# Sixteen-Residue Patch, Single and Paired Edits: A Minibinder Against an Anti-Sigma Factor Antagonist## The surface under the binder

The binder covered a patch made mostly of helix: sixteen helical residues, with two loop residues at its edges. Part of the patch is greasy, part is positively charged, and part is lined with small polar side chains. The target is an anti-sigma factor antagonist from an Anaerolineales bacterium, possibly one domain of a longer protein. Proteins of this family help bacteria control which genes are transcribed. The binder is a 68-residue minibinder.

Every structure and binding outcome here was computed, not measured, and any of them could be wrong.

Target sequence: MDIQIKQIDNIIIAHISGELNQKTSPALQERLIPLIQPDCKILLEMSNLSSLSSAGLRILLLLYRQINAGQGQVVLAGLTEMVEDTMSITGFLTFFTAYKTLDEGIAALRHNLIT

Starting binder sequence: PSLYMSDEEFLRLLLEMLRKKYGEEVSEVEEEVVEFFKKKSPEEFEKLIDNHELVDIVFKLIKEKRKN

Computed backbone of the complex, before any changes:
Amino acid sequence: MDIQIKQIDNIIIAHISGELNQKTSPALQERLIPLIQPDCKILLEMSNLSSLSSAGLRILLLLYRQINAGQGQVVLAGLTEMVEDTMSITGFLTFFTAYKTLDEGIAALRHNLIT
Amino acid sequence: PSLYMSDEEFLRLLLEMLRKKYGEEVSEVEEEVVEFFKKKSPEEFEKLIDNHELVDIVFKLIKEKRKN
């Protein structure tokens, strides 16, 4: 798993590639937790994420909870078909807003269109 | 907020997501689902979630509860 962090204005963009599972989730948590600040805006770009296990779902929920505790926002972008199917079946997309493209996610965060 | 999420805490959040997706009857069996998974090893728990069996277990328990 690879994680590249970029920033555009006040939006943190995490490009996540490979697999998100029990083995790789600690690295994602270690990289993202320090970036969580009050009112933060985080976009998880996942177009190169090929698989997502229950351990991966758990880490995403933990991040969601931490971000929301500080009144921040987190959105997803570029879900692959396999990952989107997993999130849809589990009801995960009732908590996370997912955008087709990175640019749509950025626009939503700039305009505070997510709750 | 905790930096860790227990199996039960994770399961209850999954059930909340399923309630939002499939309806309020999911909440009627929350404790039954929790008790079902408490009898599973951590490996069995992860396998059942990874195989997307949670939804089937929830609706099986709703059916059983309404039968009785």

On the target, Leu57, Leu61, Leu62, Ile89, Phe92 and Phe95 supplied the greasy surface, Arg58 and Arg65 the positive charge, and Ser54, Thr86, Ser88 and Thr90 the small polar groups. The starting binder met them mainly through its first helix. Its Phe10, Leu13 and Met17 lay against the greasy surface, while Asp7 and Glu9 formed salt bridges with Arg58 and Arg65. Just before that helix, Met5 covered both arginines and the leucines between them. Farther along the chain, Asp50 hydrogen-bonded to Ser54.

Each candidate below was compared with the incumbent, the best design up to that point.

## E9N

The first candidate changed one residue in helix 1 of the starting design. Glu9 of the binder held a salt bridge with target Arg65. As I read the prediction, E9N was a loss for binding, and a plain one; the incumbent stayed. Asn9 had no steady contact with the target, although binder Leu3 gained one with Leu62. The likely reason is charge: asparagine is neutral and cannot replace a salt bridge to arginine.

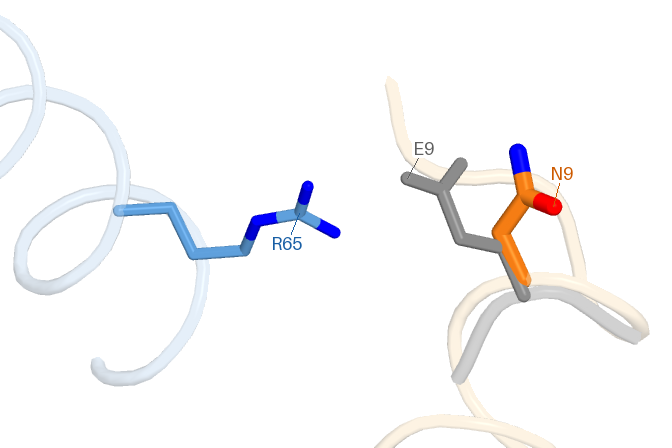
Close-up of E9N near target Arg65, with the old side chain in gray, the new one in orange and the target residue in blue. Only one of the repeated predictions is pictured each time, with dashes for its possible hydrogen bonds; the text goes by what most predictions agree on, which may be fewer bonds.

## M5Q + L14P

This candidate paired an edit in the loop before helix 1 with one inside the helix. Met5 lay against target Arg58, Leu61, Leu62 and Arg65, and its backbone hydrogen-bonded to Arg58. Leu14 only grazed Thr90. The predicted affinity of M5Q + L14P, set against the incumbent, came out far behind, so neither edit was carried forward. The model gave no trustworthy bound arrangement, and so no new contacts to interpret. Proline commonly disrupts helices, which may have contributed, but the pair does not show which edit did the harm.

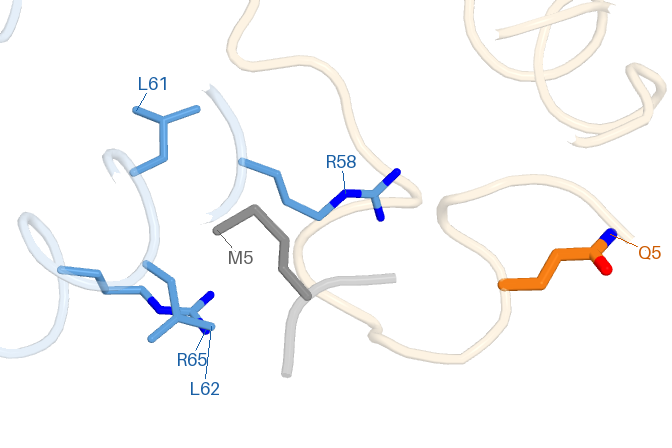
Close-up of M5Q, the variant laid onto the earlier design's pose, with target Arg58, Leu61, Leu62 and Arg65.

## S2N + E16L

Ser2, near the start of the binder, had marginal contact with target Leu62, Arg65 and Gln66. Glu16, in helix 1, lay against Phe95. So, S2N + E16L versus the incumbent: the two were predicted to bind about equally, and the incumbent was kept. Asn2 made no steady contact, Leu16 still covered Phe95, and binder Lys21 lost its hydrogen bond to the backbone of Ser88. The preserved contact with Phe95 probably helps explain the small net effect, since leucine is well suited to a greasy neighbor.

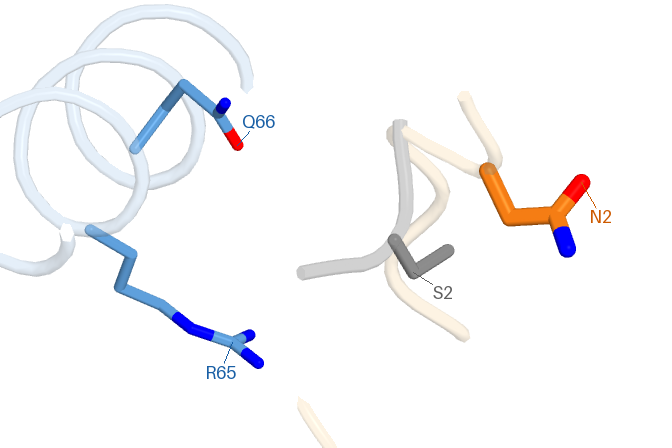
Close-up of S2N with target Arg65 and Gln66.

## L13E + V55P

Leu13, in helix 1, packed against target Leu61, while Val55, in helix 4, made only slight contact with Ile89. The computed verdict on L13E + V55P was beneficial, by a plain margin, and the pair became the new incumbent. Glu13 still lay along Leu61, and Pro55 still only brushed Ile89. Elsewhere, Leu14 came to rest on Phe92, and Lys21 gained a hydrogen bond to Ser88 but no longer packed on Gly91. The contacts at the two edited positions hardly changed, so they do not explain the gain, nor can it be assigned to either edit.

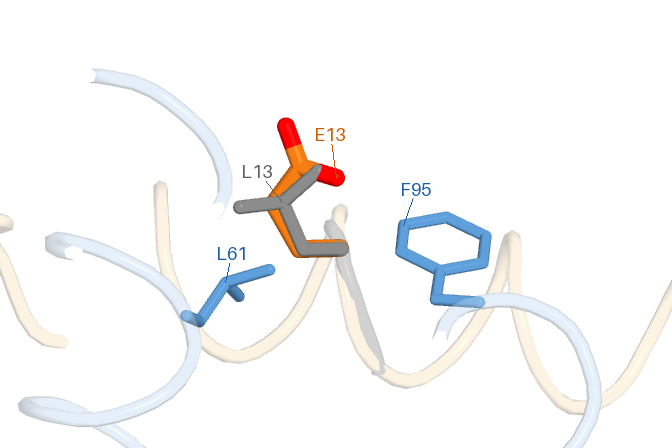
Close-up of L13E with target Leu61 and Phe95.

## S2N + H52F

S2N returned, now on the new incumbent and beside an edit in the loop after helix 3. Ser2 touched target Leu62 and Arg65 lightly; His52 packed against Thr86 and Ile89. In my reading of the model, S2N + H52F was a loss for binding, and the incumbent stood. Phe52 kept both of its predecessor's contacts and added Thr90, while Asn2 kept only a faint touch on Leu62. Binder Pro1 lost its contacts with Gln66 and Ala69. More contact at position 52 did not bring a better prediction, and the contacts leave the reason open.

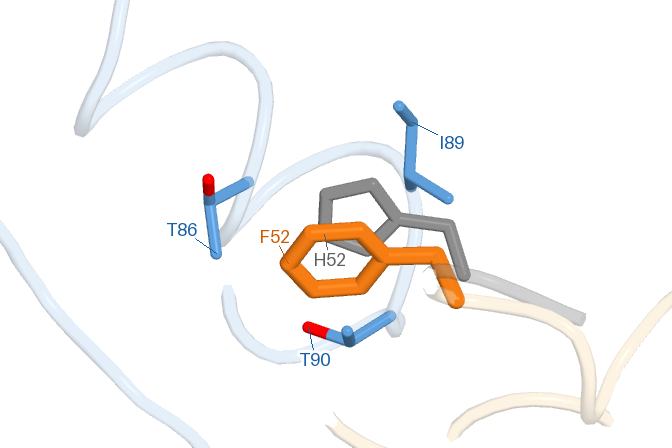
Close-up of H52F with target Thr86, Ile89 and Thr90.

## M5L + H52P

Met5 still covered Arg58, Leu61, Leu62 and Arg65 on the target, with its backbone hydrogen bond to Arg58. His52 still packed on Thr86 and Ile89. The expected affinity of M5L + H52P fell far behind that of the incumbent, which was retained. No reliable bound pose emerged, so the fate of either contact is unknown. Leucine is also greasy, so loss of greasy character at position 5 cannot be the explanation; proline's rigidity at position 52 may have mattered, but the pair leaves this unresolved.

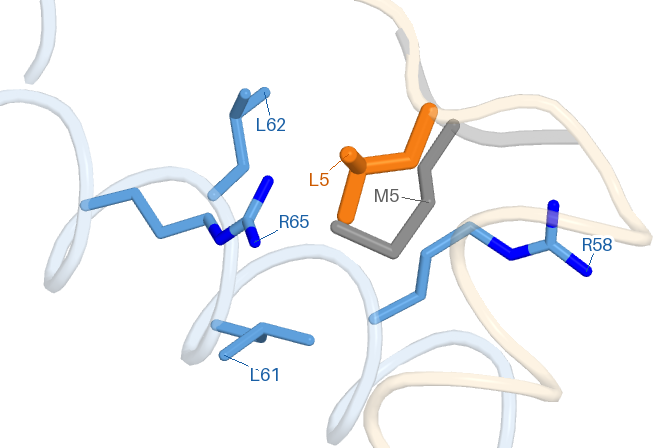
Close-up of M5L with target Arg58, Leu61, Leu62 and Arg65.

## E25D

Glu25, in helix 2, had no steady contact with the target. So, E25D versus the incumbent: they were predicted to bind about the same, and the incumbent was unchanged. Asp25 did not reach the target either. The edit kept the negative charge and lay away from the interface, which probably accounts for the result.

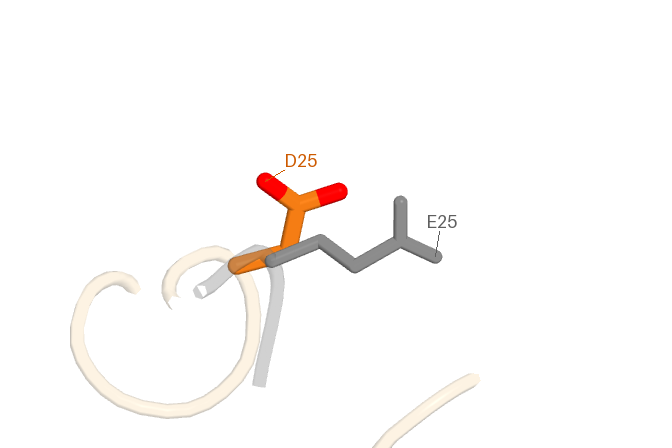
Close-up of E25D, where no target residue is close enough to be drawn.

## L14M + I49L

Leu14, in helix 1, packed on target Phe92, and Ile49, in helix 3, packed on Ser54. The model's verdict on L14M + I49L was beneficial, again by a plain margin, and both edits were carried forward. Met14 now lay against Thr90, while Leu49 kept Ser54. Pro1 lost its contacts with Gln66 and Ala69. Both edits exchanged one greasy side chain for another, so a better fit is a plausible reason, though the pair does not show which position supplied it.

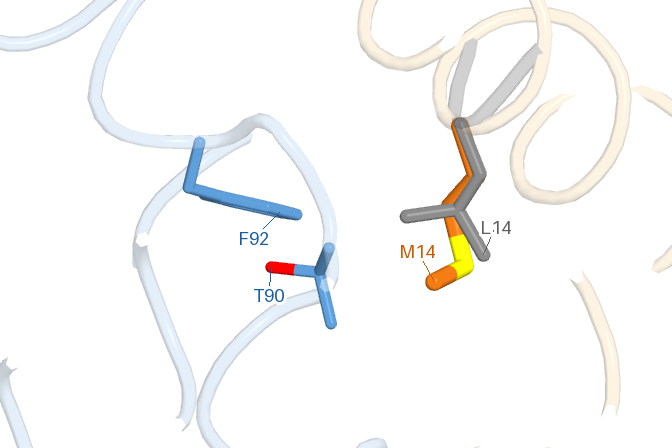
Close-up of L14M with target Thr90 and Phe92.

## M14N

This edit tested position 14 alone. In the incumbent, Met14 packed on target Thr90. M14N was, as I interpret the prediction, a plain loss for binding, and Met14 was kept. Asn14 only skimmed Thr90 and Phe92, even as Pro1 regained Gln66 and Ala69. Asparagine is shorter and more polar than methionine, which probably suits this partly greasy spot less well.

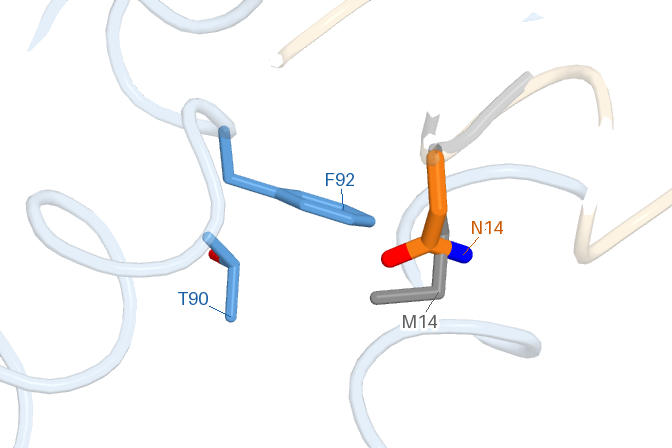
Close-up of M14N with target Thr90 and Phe92.

## L3I

Leu3, in the loop before helix 1, packed on target Ile33, and its backbone hydrogen-bonded to Gln29. The modelled affinity of L3I came out about even with the incumbent's, and Leu3 remained. Ile3 kept both interactions and added contacts with Leu62 and Gln66. The two side chains are similar in size and greasiness, which fits the small effect.

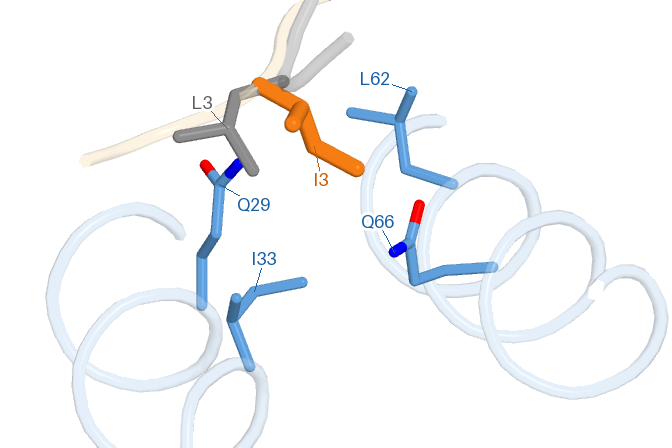
Close-up of L3I with target Gln29, Ile33, Leu62 and Gln66.

## Y4K + D50P

Tyr4, in the first loop, barely reached target Leu62. Asp50, in helix 3, used its side chain to hydrogen-bond with both the backbone and the side chain of Ser54. So, Y4K + D50P versus the incumbent: the variant was predicted to bind far more weakly, and it was dropped. Lys4 still only grazed Leu62. Pro50 packed on Ser53 and Ser54 without the hydrogen bonds, and Glu16 and His52 lost their contacts with Phe95 and Thr86. Proline's side chain cannot form such hydrogen bonds, a likely part of the loss, although Y4K was changed at the same time.

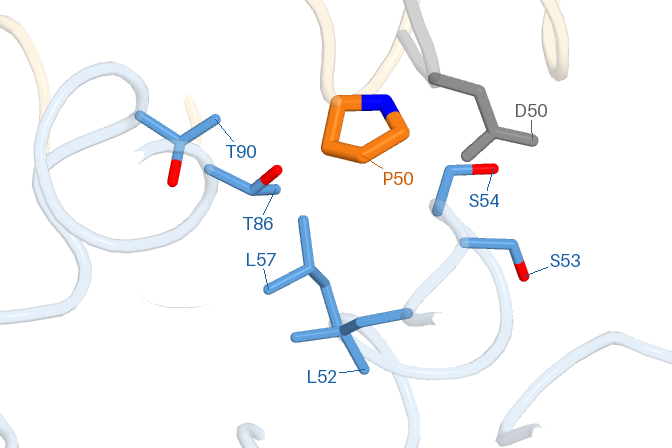
Close-up of D50P, the old binder laid onto the new pose, with target residues including Ser53, Ser54 and Thr86.

## K21S + P55V

Lys21, near the end of helix 1, packed on target Ser88 and Gly91. Pro55 lightly touched Ile89; its edit restored the starting residue. The computed verdict on K21S + P55V was detrimental, and the incumbent held. Ser21 made only faint contact with Gly91 and Thr94, Val55 touched Ile89 as lightly as before, and Glu16 lost Phe95. Serine's shorter side chain probably cost contact at position 21, but the reversal at position 55 may also have contributed.

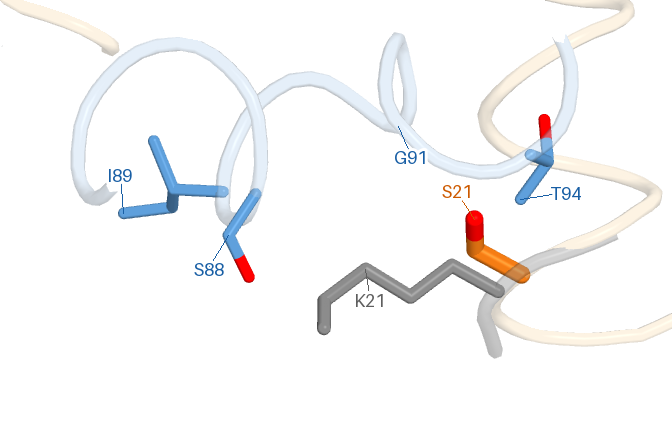
Close-up of K21S with target Ser88, Ile89, Gly91 and Thr94.

## M5R + L18Q

Met5 kept its place over target Arg58, Leu61, Leu62 and Arg65, with its backbone hydrogen bond to Arg58. Leu18, in helix 1, packed on Thr90. I read the predicted effect of M5R + L18Q as a loss for binding, and the incumbent stayed. Arg5 had no steady contact. The side chain of Gln18 gained hydrogen bonds to the backbone of Ile89 and Thr90, but Leu3 lost its bond to Gln29 and Glu9 its salt bridge with Arg65. A positive charge at position 5 would probably be unwelcome beside two target arginines.

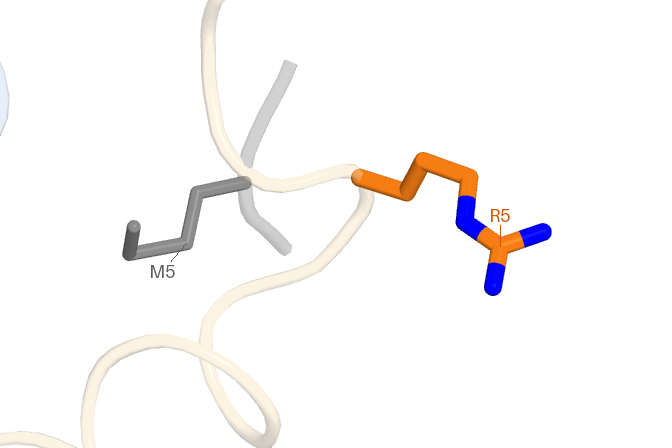
Close-up of M5R, the old binder laid onto the new pose, where no target residue is close enough to be drawn.

## M5S + L18S

The same two positions changed again, from the same starting contacts: Met5 on the arginines and leucines, Leu18 on Thr90. The predicted affinity of M5S + L18S lagged far behind the incumbent's, and neither serine was kept. No dependable bound pose was found. Serine is small and polar, so both positions probably lost greasy bulk, but their separate shares are unknown.

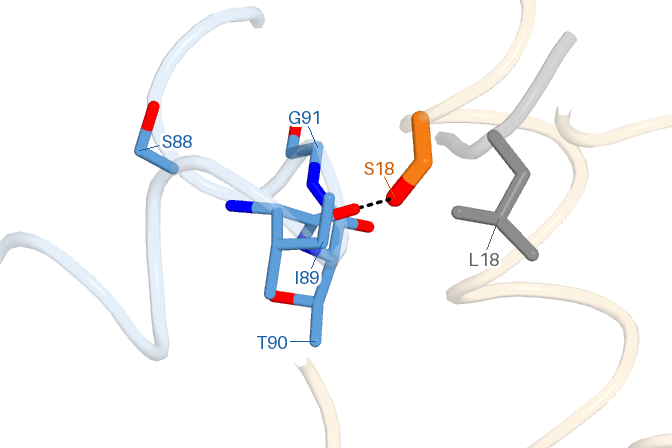
Close-up of L18S with target Ser88, Ile89, Thr90 and Gly91.

## F45Q

Phe45, in helix 3, had only slight contact with target Arg58. So, F45Q versus the incumbent: the variant was expected to bind more weakly, and Phe45 was retained. Gln45 made no steady contact, and Glu16 lost its hold on Phe95. Such a small direct contact does not readily explain a plain loss.

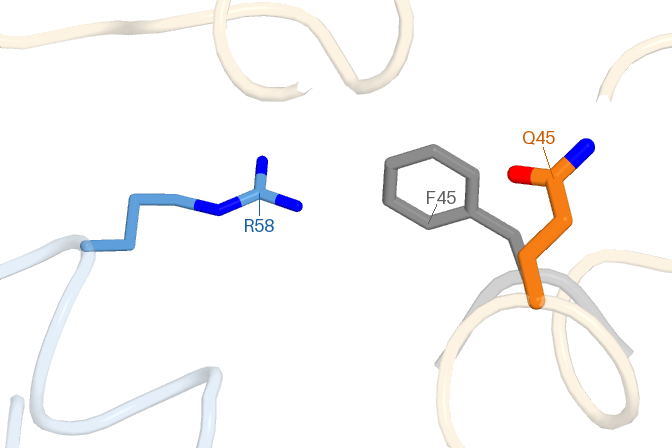
Close-up of F45Q with target Arg58.

## H52L

His52, in the loop after helix 3, packed on target Thr86 and Ile89. The computed verdict on H52L, tested alone, was beneficial by a plain margin, and the edit was carried forward. Leu52 met the same two residues. Leucine is greasier than histidine and probably a better partner for Ile89.

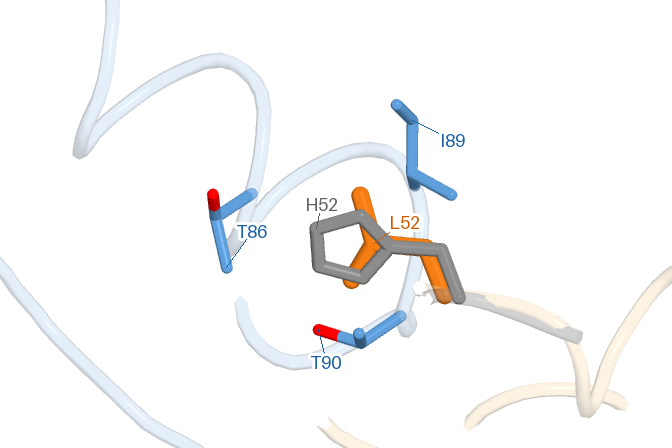
Close-up of H52L with target Thr86, Ile89 and Thr90.

## The final design

The H52L variant was the overall best. It carried L13E, L14M, I49L, H52L and V55P relative to the start, and was predicted to bind far better than the starting design.

Final binder sequence: PSLYMSDEEFLREMLEMLRKKYGEEVSEVEEEVVEFFKKKSPEEFEKLLDNLELPDIVFKLIKEKRKN

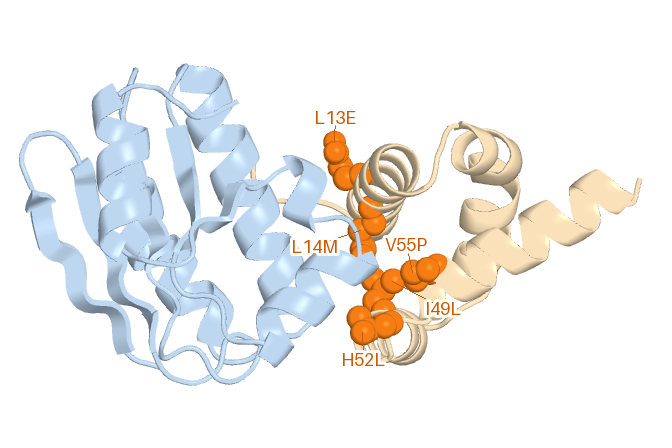
The whole final complex, with the target in pale blue, the binder in pale orange and the side chains that differ from the start as orange spheres.

## What this target wants from a binder

The predictions favored a greasy first helix flanked by well-placed charge. Phe10 and Met17 covered the target's leucines and phenylalanines in the final model. Position 14 favored a greasy side chain: asparagine alone was worse than methionine. Leucine or isoleucine served equally at position 3.

Acid belonged opposite the arginines. Glu9 faced Arg65, and its neutral replacement was worse on its own; Asp7 faced Arg58 but was never varied. Asp50 appeared valuable for its hydrogen bonds to Ser54, though its only replacement came with a second edit.

Met5 looked hard to replace. Glutamine, leucine, arginine and serine all accompanied losses, but always beside another edit. Leu18 and Lys21 also seemed worth keeping, with the same reservation. Phe45 mattered when tested alone, for reasons its contacts do not show.

At position 52, leucine alone improved on histidine, whereas phenylalanine and proline appeared only in losing pairs. Glu13, Leu49 and Pro55 arrived in winning pairs, so their separate worth is unsettled. The predictions advise against polar replacements at position 14 and loss of charge at position 9. They also urge caution with proline at positions 14, 50 and 52, though not everywhere, since Pro55 belonged to the best design.